Target, the alpha-D-phosphohexomutase C-terminal domain-containing protein: MSAVIAPIDTRCRSGEINSRVAGIPSKLSQMEERYNDAQIDHLDGLTISYPDWWMNVRPSNTEPLLRLNVEGDTLALMEQHRDEALALIRS

Starting nanobody (VHH): QVQLVESGGGLVQSGDSLRLSCTASGRDSKVLFMGWYRQAPGKRRELVADISRSGHKLYADSVKGRFTISRDNTKDTVYLQMNSLKPEDTAVYYCNALTANGDGGYWGKGTQVTVSS

The predicted pose of the binder on its target:
């Protein structure tokens, strides 16, 4: 098995994943509380950052959707945190 | 579907310890979060502690330093070690689990913890 390393960036990205939600403000607040030990900013939706991985969650302008993007230093790290974030969003 | 079975509750004295456990069983769904909530009479249910499959832990301020959450991913079992128990810890403790496929998670039926002074 071989890893493919991107020429500019070694981080692994999930791509954008959309989820329908019943209440966008309450879900964003729940996620912010869950990850309250992260570096958090609201420049573009909700961004939650750790040294080795980060995610962004932002509402769709036109639909009751949250858009998730996850990036991590390794594939396993990205996938683990992607799955955990999705479980929270879709709960 | 996922079923949650709690154990370890009981009646103890102030300063004692208890260990709760909760096992998730049922259809094969990866359990991504497991945790404990509690509800005392006349109060809203509140988070006690929560742990992700990756091992990230969250504690309520009222239990930090006294309670420890852990999990065994091979058994889908979460544990809550409760030390230095106080009468205000008296409540029904509920296990909670979130899966990749769940629509809001699963709840156990609860186990009573009573701490006498």
């Amino acid at each position: 098995m071989s890893a493919v390393i991107a020429p500019i960036d070694t981080r692994c990205r999930s791509g954008e994943i959309n989820s329908r939600v019943a209440g966008i403000p309450s879900k964003l607040s729940q996620m912010e509380e869950r990850y309250n030990d992260a570096q958090i900013d609201h420049l573009d939706g909700l961004t939650i950052s750790y040294p080795d991985w980060w995610m962004n969650v932002r509402p769709s302008n036109t639909e009751p959707l949250l858009r998730l993007n996850v990036e991590g230093d390794t594939l396993a790290l990205m996938e683990q945190h992607r799955d955990e974030a999705l479980a929270l969003i879709r709960s | 579907q996922v079923q949650l079975v709690e154990s370890g509750g009981g009646l103890v004295q102030s300063g004692d310890s208890l260990r709760l456990s909760c096992t998730a069983s049922g259809r094969d769904s990866k359990v991504l979060f497991m945790g404990w909530y509690r509800q005392a009479p006349g109060k809203r249910r509140e988070l006690v502690a929560d742990i992700s499959r990756s091992g990230h832990k969250l504690y309520a301020d009222s239990v930090k330093g006294r309670f420890t959450i852990s999990r065994d991913n091979t058994k889908d079992t979460v544990y809550l070690q409760m030390n230095s128990l106080k009468p205000e810890d008296t409540a029904v403790y509920y296990c909670n689990a979130l899966t990749a496929n769940g629509d809001g998670g699963y709840w156990g039926k609860g186990t009573q913890v009573t701490v006498s002074s």

The site centers on a target helix carrying Q80, D83, E84, L86, A87, L88 and R90, with S91 just beyond it. Alongside lie target residues E33 to D37 and the strand residues Y50 and W53. Numbering runs sequentially along each chain, without an antibody scheme. All structures and binding outcomes here are computed, and none has been tested by experiment.

## Position 98

Binder L98, in CDR3, rests against target S91. What does L98S do?

Prediction: The mutation is strongly deleterious, and the nanobody can no longer be placed reliably on the target. Serine probably offers too little nonpolar surface to cover the end of the helix.

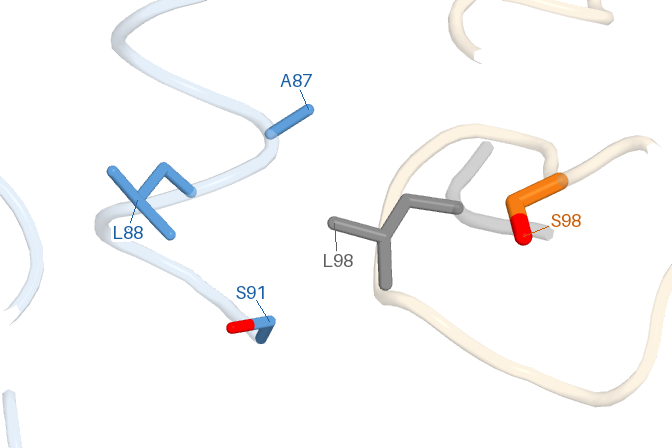
L98S near target A87, L88 and S91, with the old side chain in gray, the new one in orange and target residues in blue. The close-ups each come from a single predicted structure, whose polar contacts are dashed; only those that persist from model to model count as bonds in the text.

## Positions 54 and 57

In CDR2, binder S54 touches target Q80 and hydrogen-bonds to target E84 through both backbone and side chain, while K57 has no lasting contact. How does a design with S54G and K57R fare?

Prediction: It comes out far behind, with no dependable binding mode. Glycine lacks the hydroxyl that bonds to E84, a plausible cause, though K57R may contribute.

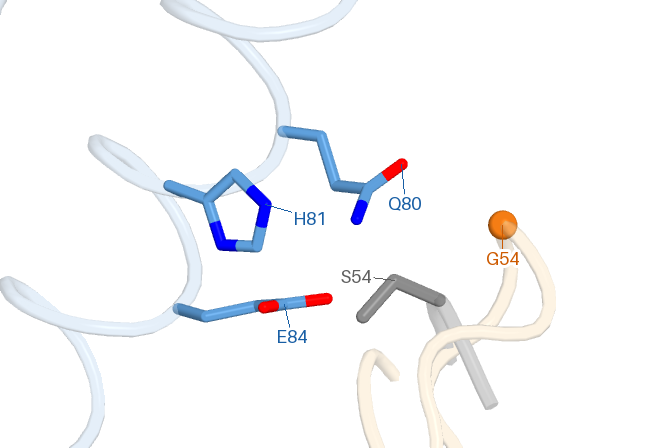
S54G beside target Q80, H81 and E84.

## Positions 33, 50 and 104

Binder F33 lies against target R34, E84 and L88, D50 forms a salt bridge with target R34, and G104 grazes target R90 and S91. What follows from F33R, D50N and G104D?

Prediction: Predicted binding is sharply reduced, and no clear complex emerges. The mutations remove an aromatic ring, neutralize R34's partner and put a positive charge near that arginine. Any of these could be responsible.

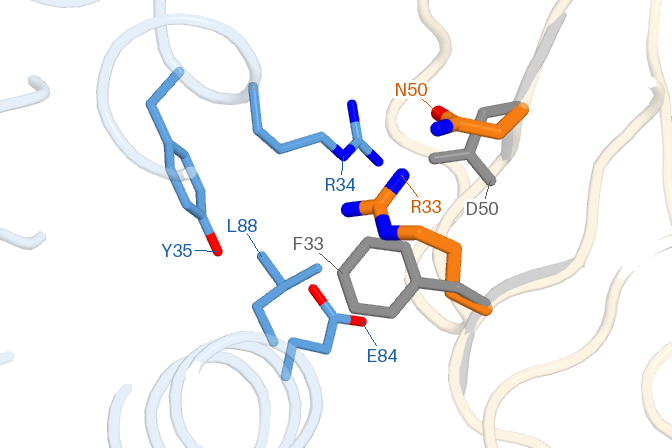
F33R and D50N, overlaid on the earlier design's pose, with target R34, Y35, E84 and L88.

## Positions 50, 52 and 104

Binder D50 pairs with target R34, S52 brushes target E84, and G104 skims target R90 and S91. What about D50P, S52N and G104R?

Prediction: The combination is highly damaging and leaves the nanobody's position uncertain. Proline cannot form the salt bridge and may distort the strand, but its effect cannot be separated from the others.

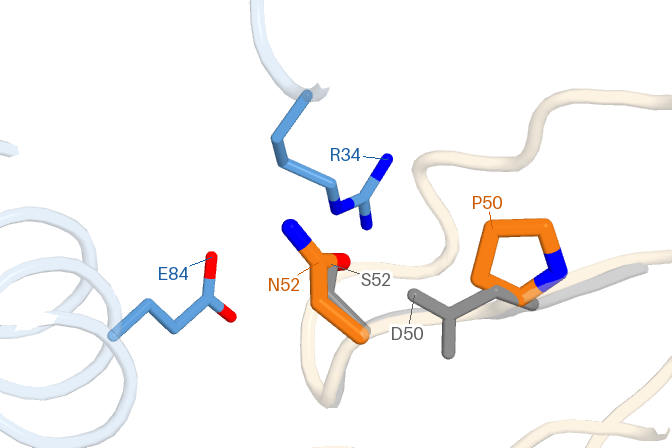
S52N and D50P, overlaid on the earlier design's pose, near target R34 and E84.

## Position 52

Binder S52 makes only light contact with target E84. How does S52R, a positive charge beside that acid, fare?

Prediction: It is computed to be very unfavorable, with no convincing placement on the target. Arginine is probably too large for this spot and may also be repelled by target R34.

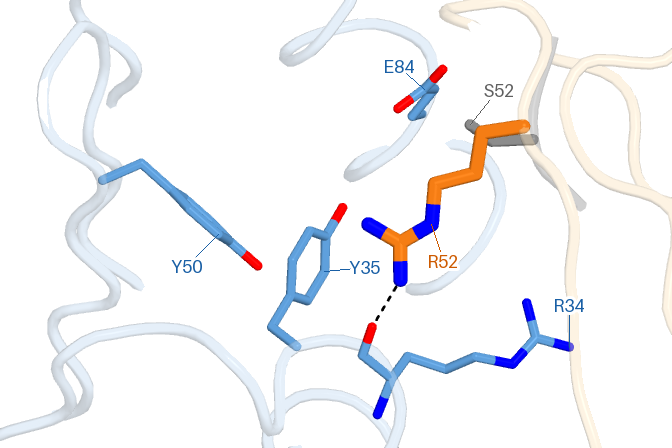
S52R among target R34, Y35, Y50 and E84.

## Positions 100 to 102

In CDR3, binder A100 and N101 have no consistent target contact, and G102 just reaches target R90. What do A100L, N101D and G102T bring?

Prediction: Predicted binding is improved, and this design becomes the running best. L100 settles against target D83, L86 and A87, while D101 and T102 form no stable contacts. Elsewhere, binder R53 gains contact with target Q80, and binder H56 loses a hydrogen bond to target D37. Leucine covering a nonpolar patch of the helix is the likeliest explanation, although it is not tested alone.

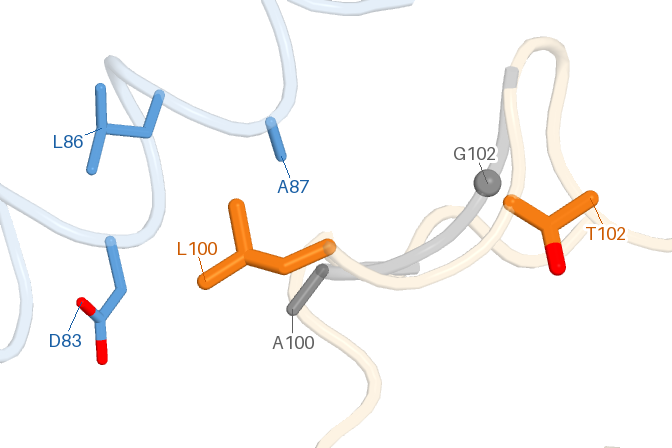
A100L and G102T with target D83, L86 and A87.

## Positions 54 and 98

Binder S54 hydrogen-bonds to target E84, and L98 now touches target A87 and S91. What happens with S54R and L98Y?

Prediction: The design falls far behind the running best, and its docking becomes unreliable. Both replacements are bulkier, so either may crowd the helix, and arginine also removes the serine hydroxyl.

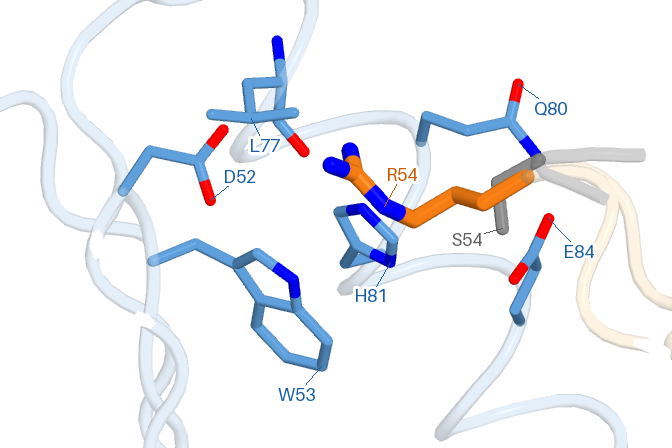
S54R, overlaid on the earlier design's pose, with target D52, W53, L77, Q80, H81 and E84.

## Positions 33, 54 and 58

Binder F33 contacts target E84 and L88, S54 bonds to that same glutamate, and L58 leans on target R34. What is the effect of F33N, S54D and L58D?

Prediction: Together they are severely deleterious, yielding no trustworthy complex. Hydrophobic side chains become polar and an acid is set beside E84, so lost packing and charge repulsion are both plausible causes.

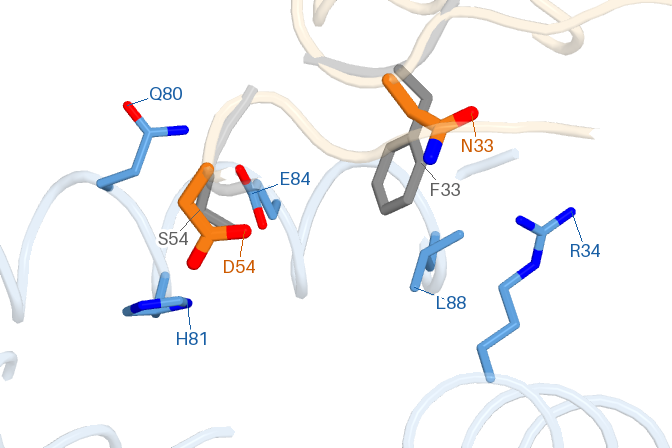
F33N and S54D, overlaid on the earlier design's pose, with target R34, Q80, H81, E84 and L88.

## Position 53

Binder R53 lies along target Q80, and its backbone hydrogen-bonds to target E84. What does R53Y change?

Prediction: The mutation is neutral, and the running best keeps R53. Tyrosine preserves both interactions, while binder K30 trades a salt bridge with target D83 for a hydrogen bond to Q80. Side-chain identity may matter less here because the bond to E84 comes from the backbone.

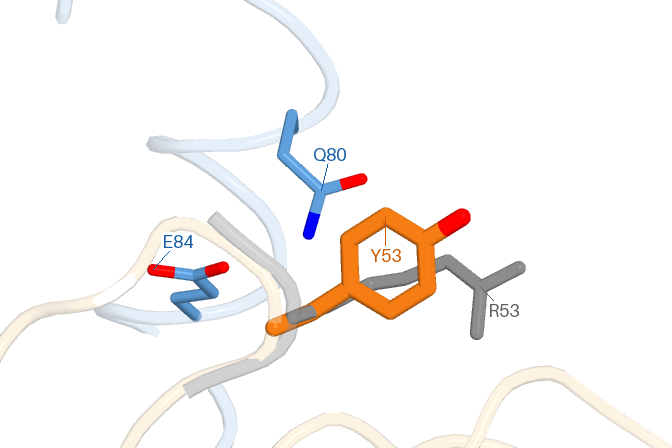
R53Y next to target Q80 and E84.

## Positions 29 and 57

Neither binder S29, in CDR1, nor K57, in CDR2, keeps contact with the target. How do S29T and K57I fare?

Prediction: The pair is advantageous and gives a new running best. Neither new residue engages the target, and contact with target Q80 passes from binder R53 to S54. The contacts do not explain the gain, though the beta-branched side chains might steady the loops.

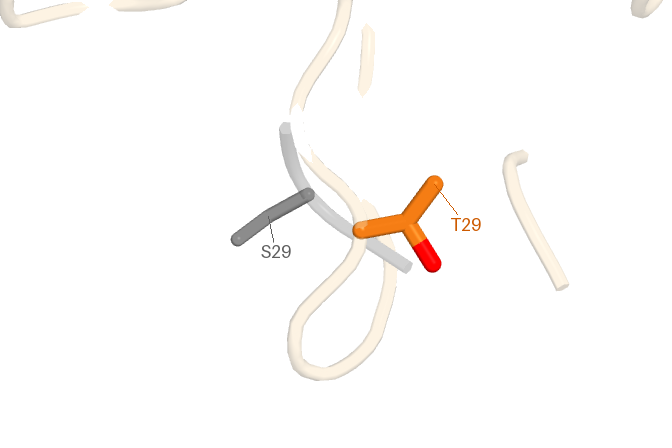
S29T, with no target residue close enough to be drawn.

## Positions 56 and 100

Binder H56 now sits against target Y35 and Y50, and L100 covers target D83, L86 and A87. What comes of H56N and L100A?

Prediction: Predicted binding is reduced. N56 hydrogen-bonds to the backbone of target R34 instead of meeting the tyrosines, and A100 no longer holds the helix. Binder F33 gains contact with R34, but L32 loses target A87 and S54 loses target Q80. The new interactions apparently cannot repay the lost packing, though each mutation's share is unknown.

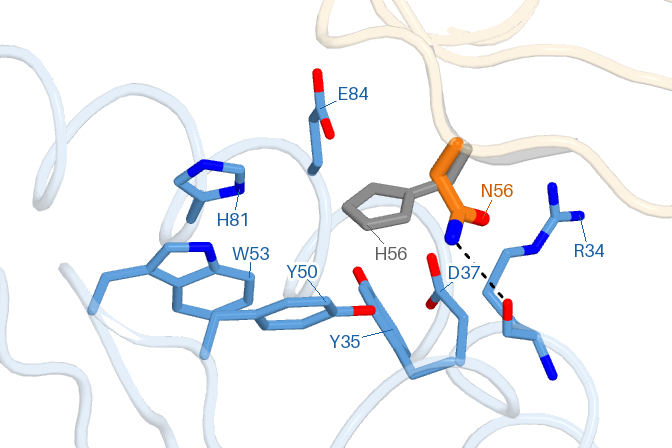
H56N amid target R34, Y35, D37, Y50, W53, H81 and E84.

## Position 54

Binder S54 touches target Q80 and hydrogen-bonds to target E84. What does S54L do by itself?

Prediction: It is strongly damaging, and no well-defined complex remains. Designs with glycine, arginine or aspartate here also fare badly, although they carry other mutations. The position seems to need a small side chain that can donate a hydrogen bond to E84.

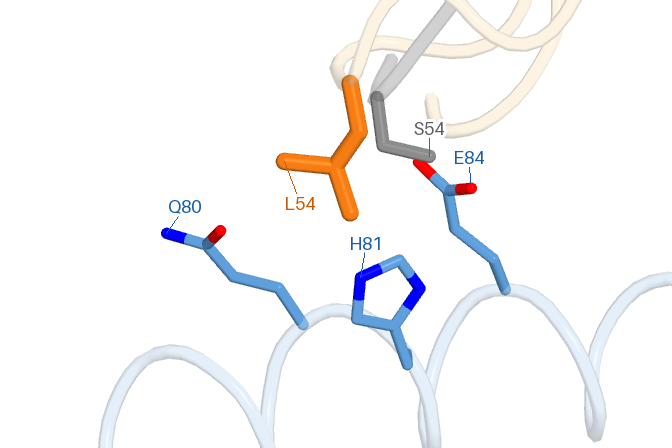
S54L beside target Q80, H81 and E84.

## Position 103

Binder D103, in CDR3, lies at the fringe of target R90. What is the result of D103P?

Prediction: The mutation is beneficial and joins the running best. P103 only brushes target R90 and S91, so direct contact explains little. Proline may stiffen the loop in a shape that suits the site.

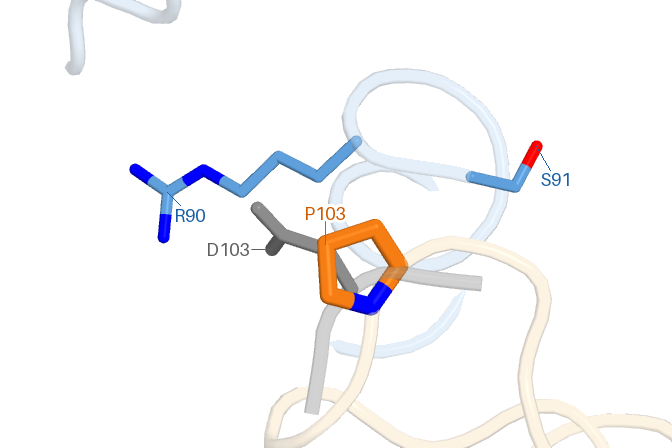
D103P near target R90 and S91.

## Position 104

Binder G104 makes glancing contact with target R90 and S91. How does G104R fare on its own?

Prediction: It comes out behind the running best, and R104 finds no lasting partner on the target. Since the earlier designs with aspartate or arginine here also lose ground, the loop may favor glycine's small size or backbone freedom.

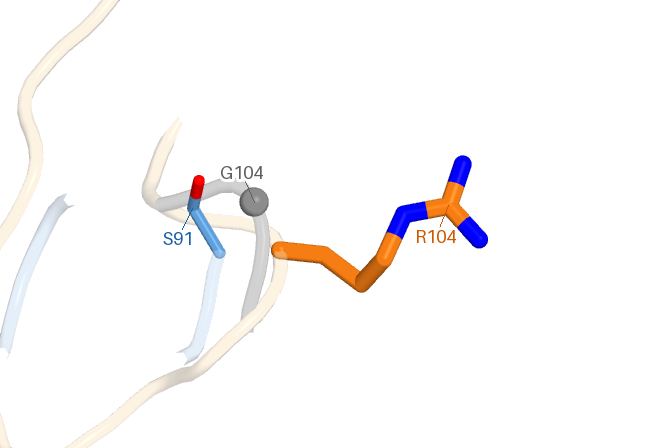
G104R near target S91.

## Positions 32 and 100

Binder L32 lies across target D83, E84 and A87, and L100 across target D83, L86 and A87. What do L32S and L100V do?

Prediction: They are computed to be highly unfavorable, and the nanobody shifts on the target. S32 hydrogen-bonds to the backbone of D83 and still touches E84, while V100 retains D83 and L86. Neither reaches A87, and binder L98 loses target S91. The shorter side chains probably leave the helix poorly covered.

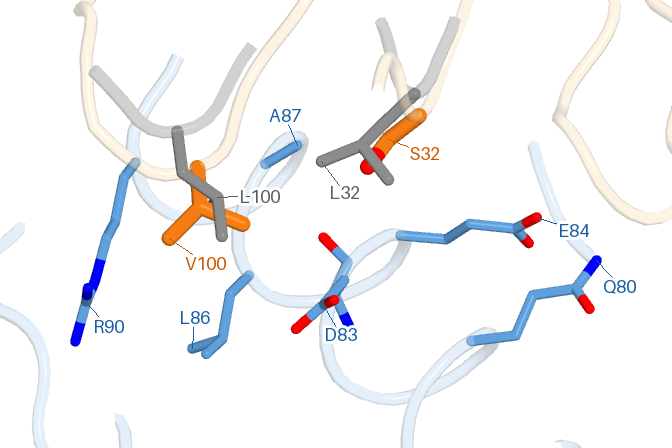
L32S and L100V along target Q80, D83, E84, L86, A87 and R90.

## Positions 33 and 58

Binder F33 contacts target R34, E84 and L88, and L58 rests on target E33 and R34. What follows from F33I and L58Q?

Prediction: Predicted binding is greatly reduced. Both new residues keep only their contact with R34. Isoleucine apparently cannot span the gap to E84 and L88 as the ring does, though glutamine's loss of E33 may also matter.

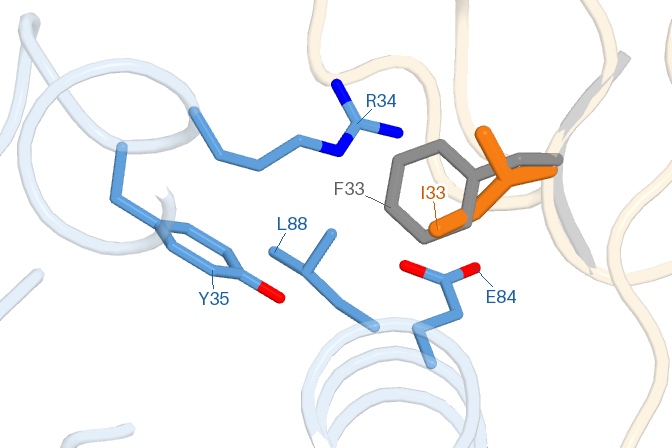
F33I with target R34, Y35, E84 and L88.

## The resulting design

The overall best carries S29T, K57I, A100L, N101D, G102T and D103P. It comes out far ahead of the start in the prediction, and its interface is modelled with moderate confidence.

Final sequence: QVQLVESGGGLVQSGDSLRLSCTASGRDTKVLFMGWYRQAPGKRRELVADISRSGHILYADSVKGRFTISRDNTKDTVYLQMNSLKPEDTAVYYCNALTLDTPGGYWGKGTQVTVSS

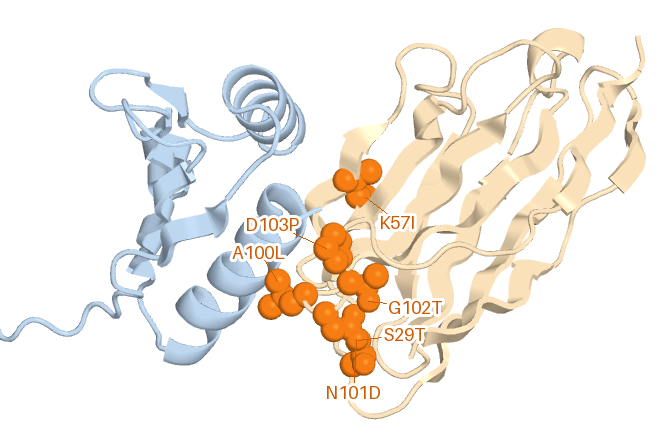
The whole final complex, with the target in pale blue, the binder in pale orange and side chains that differ from the start as orange spheres.

## What the target wants

The predictions favor hydrophobic cover along the target helix: binder leucines at 32 and 100 around A87, a leucine at 98 by S91, and phenylalanine at 33 bridging R34, E84 and L88. Target E84 is the polar anchor, hydrogen-bonded by binder S52, S54 and the backbone of position 53, where arginine and tyrosine serve about equally.

Around the edges, the favored design pairs binder D50 with target R34 and binder K30 with target D83. It also sets binder H56 against target Y35 and Y50, and binder L58 against target E33 and R34. In CDR3, proline is favored at 103 and glycine at 104.

The predictions argue against bulky residues at binder positions 52 and 54, and against shrinking the hydrophobic contacts or making them polar. The evidence is most direct at 52, 54, 98, 103 and 104, where single mutations isolate the effect.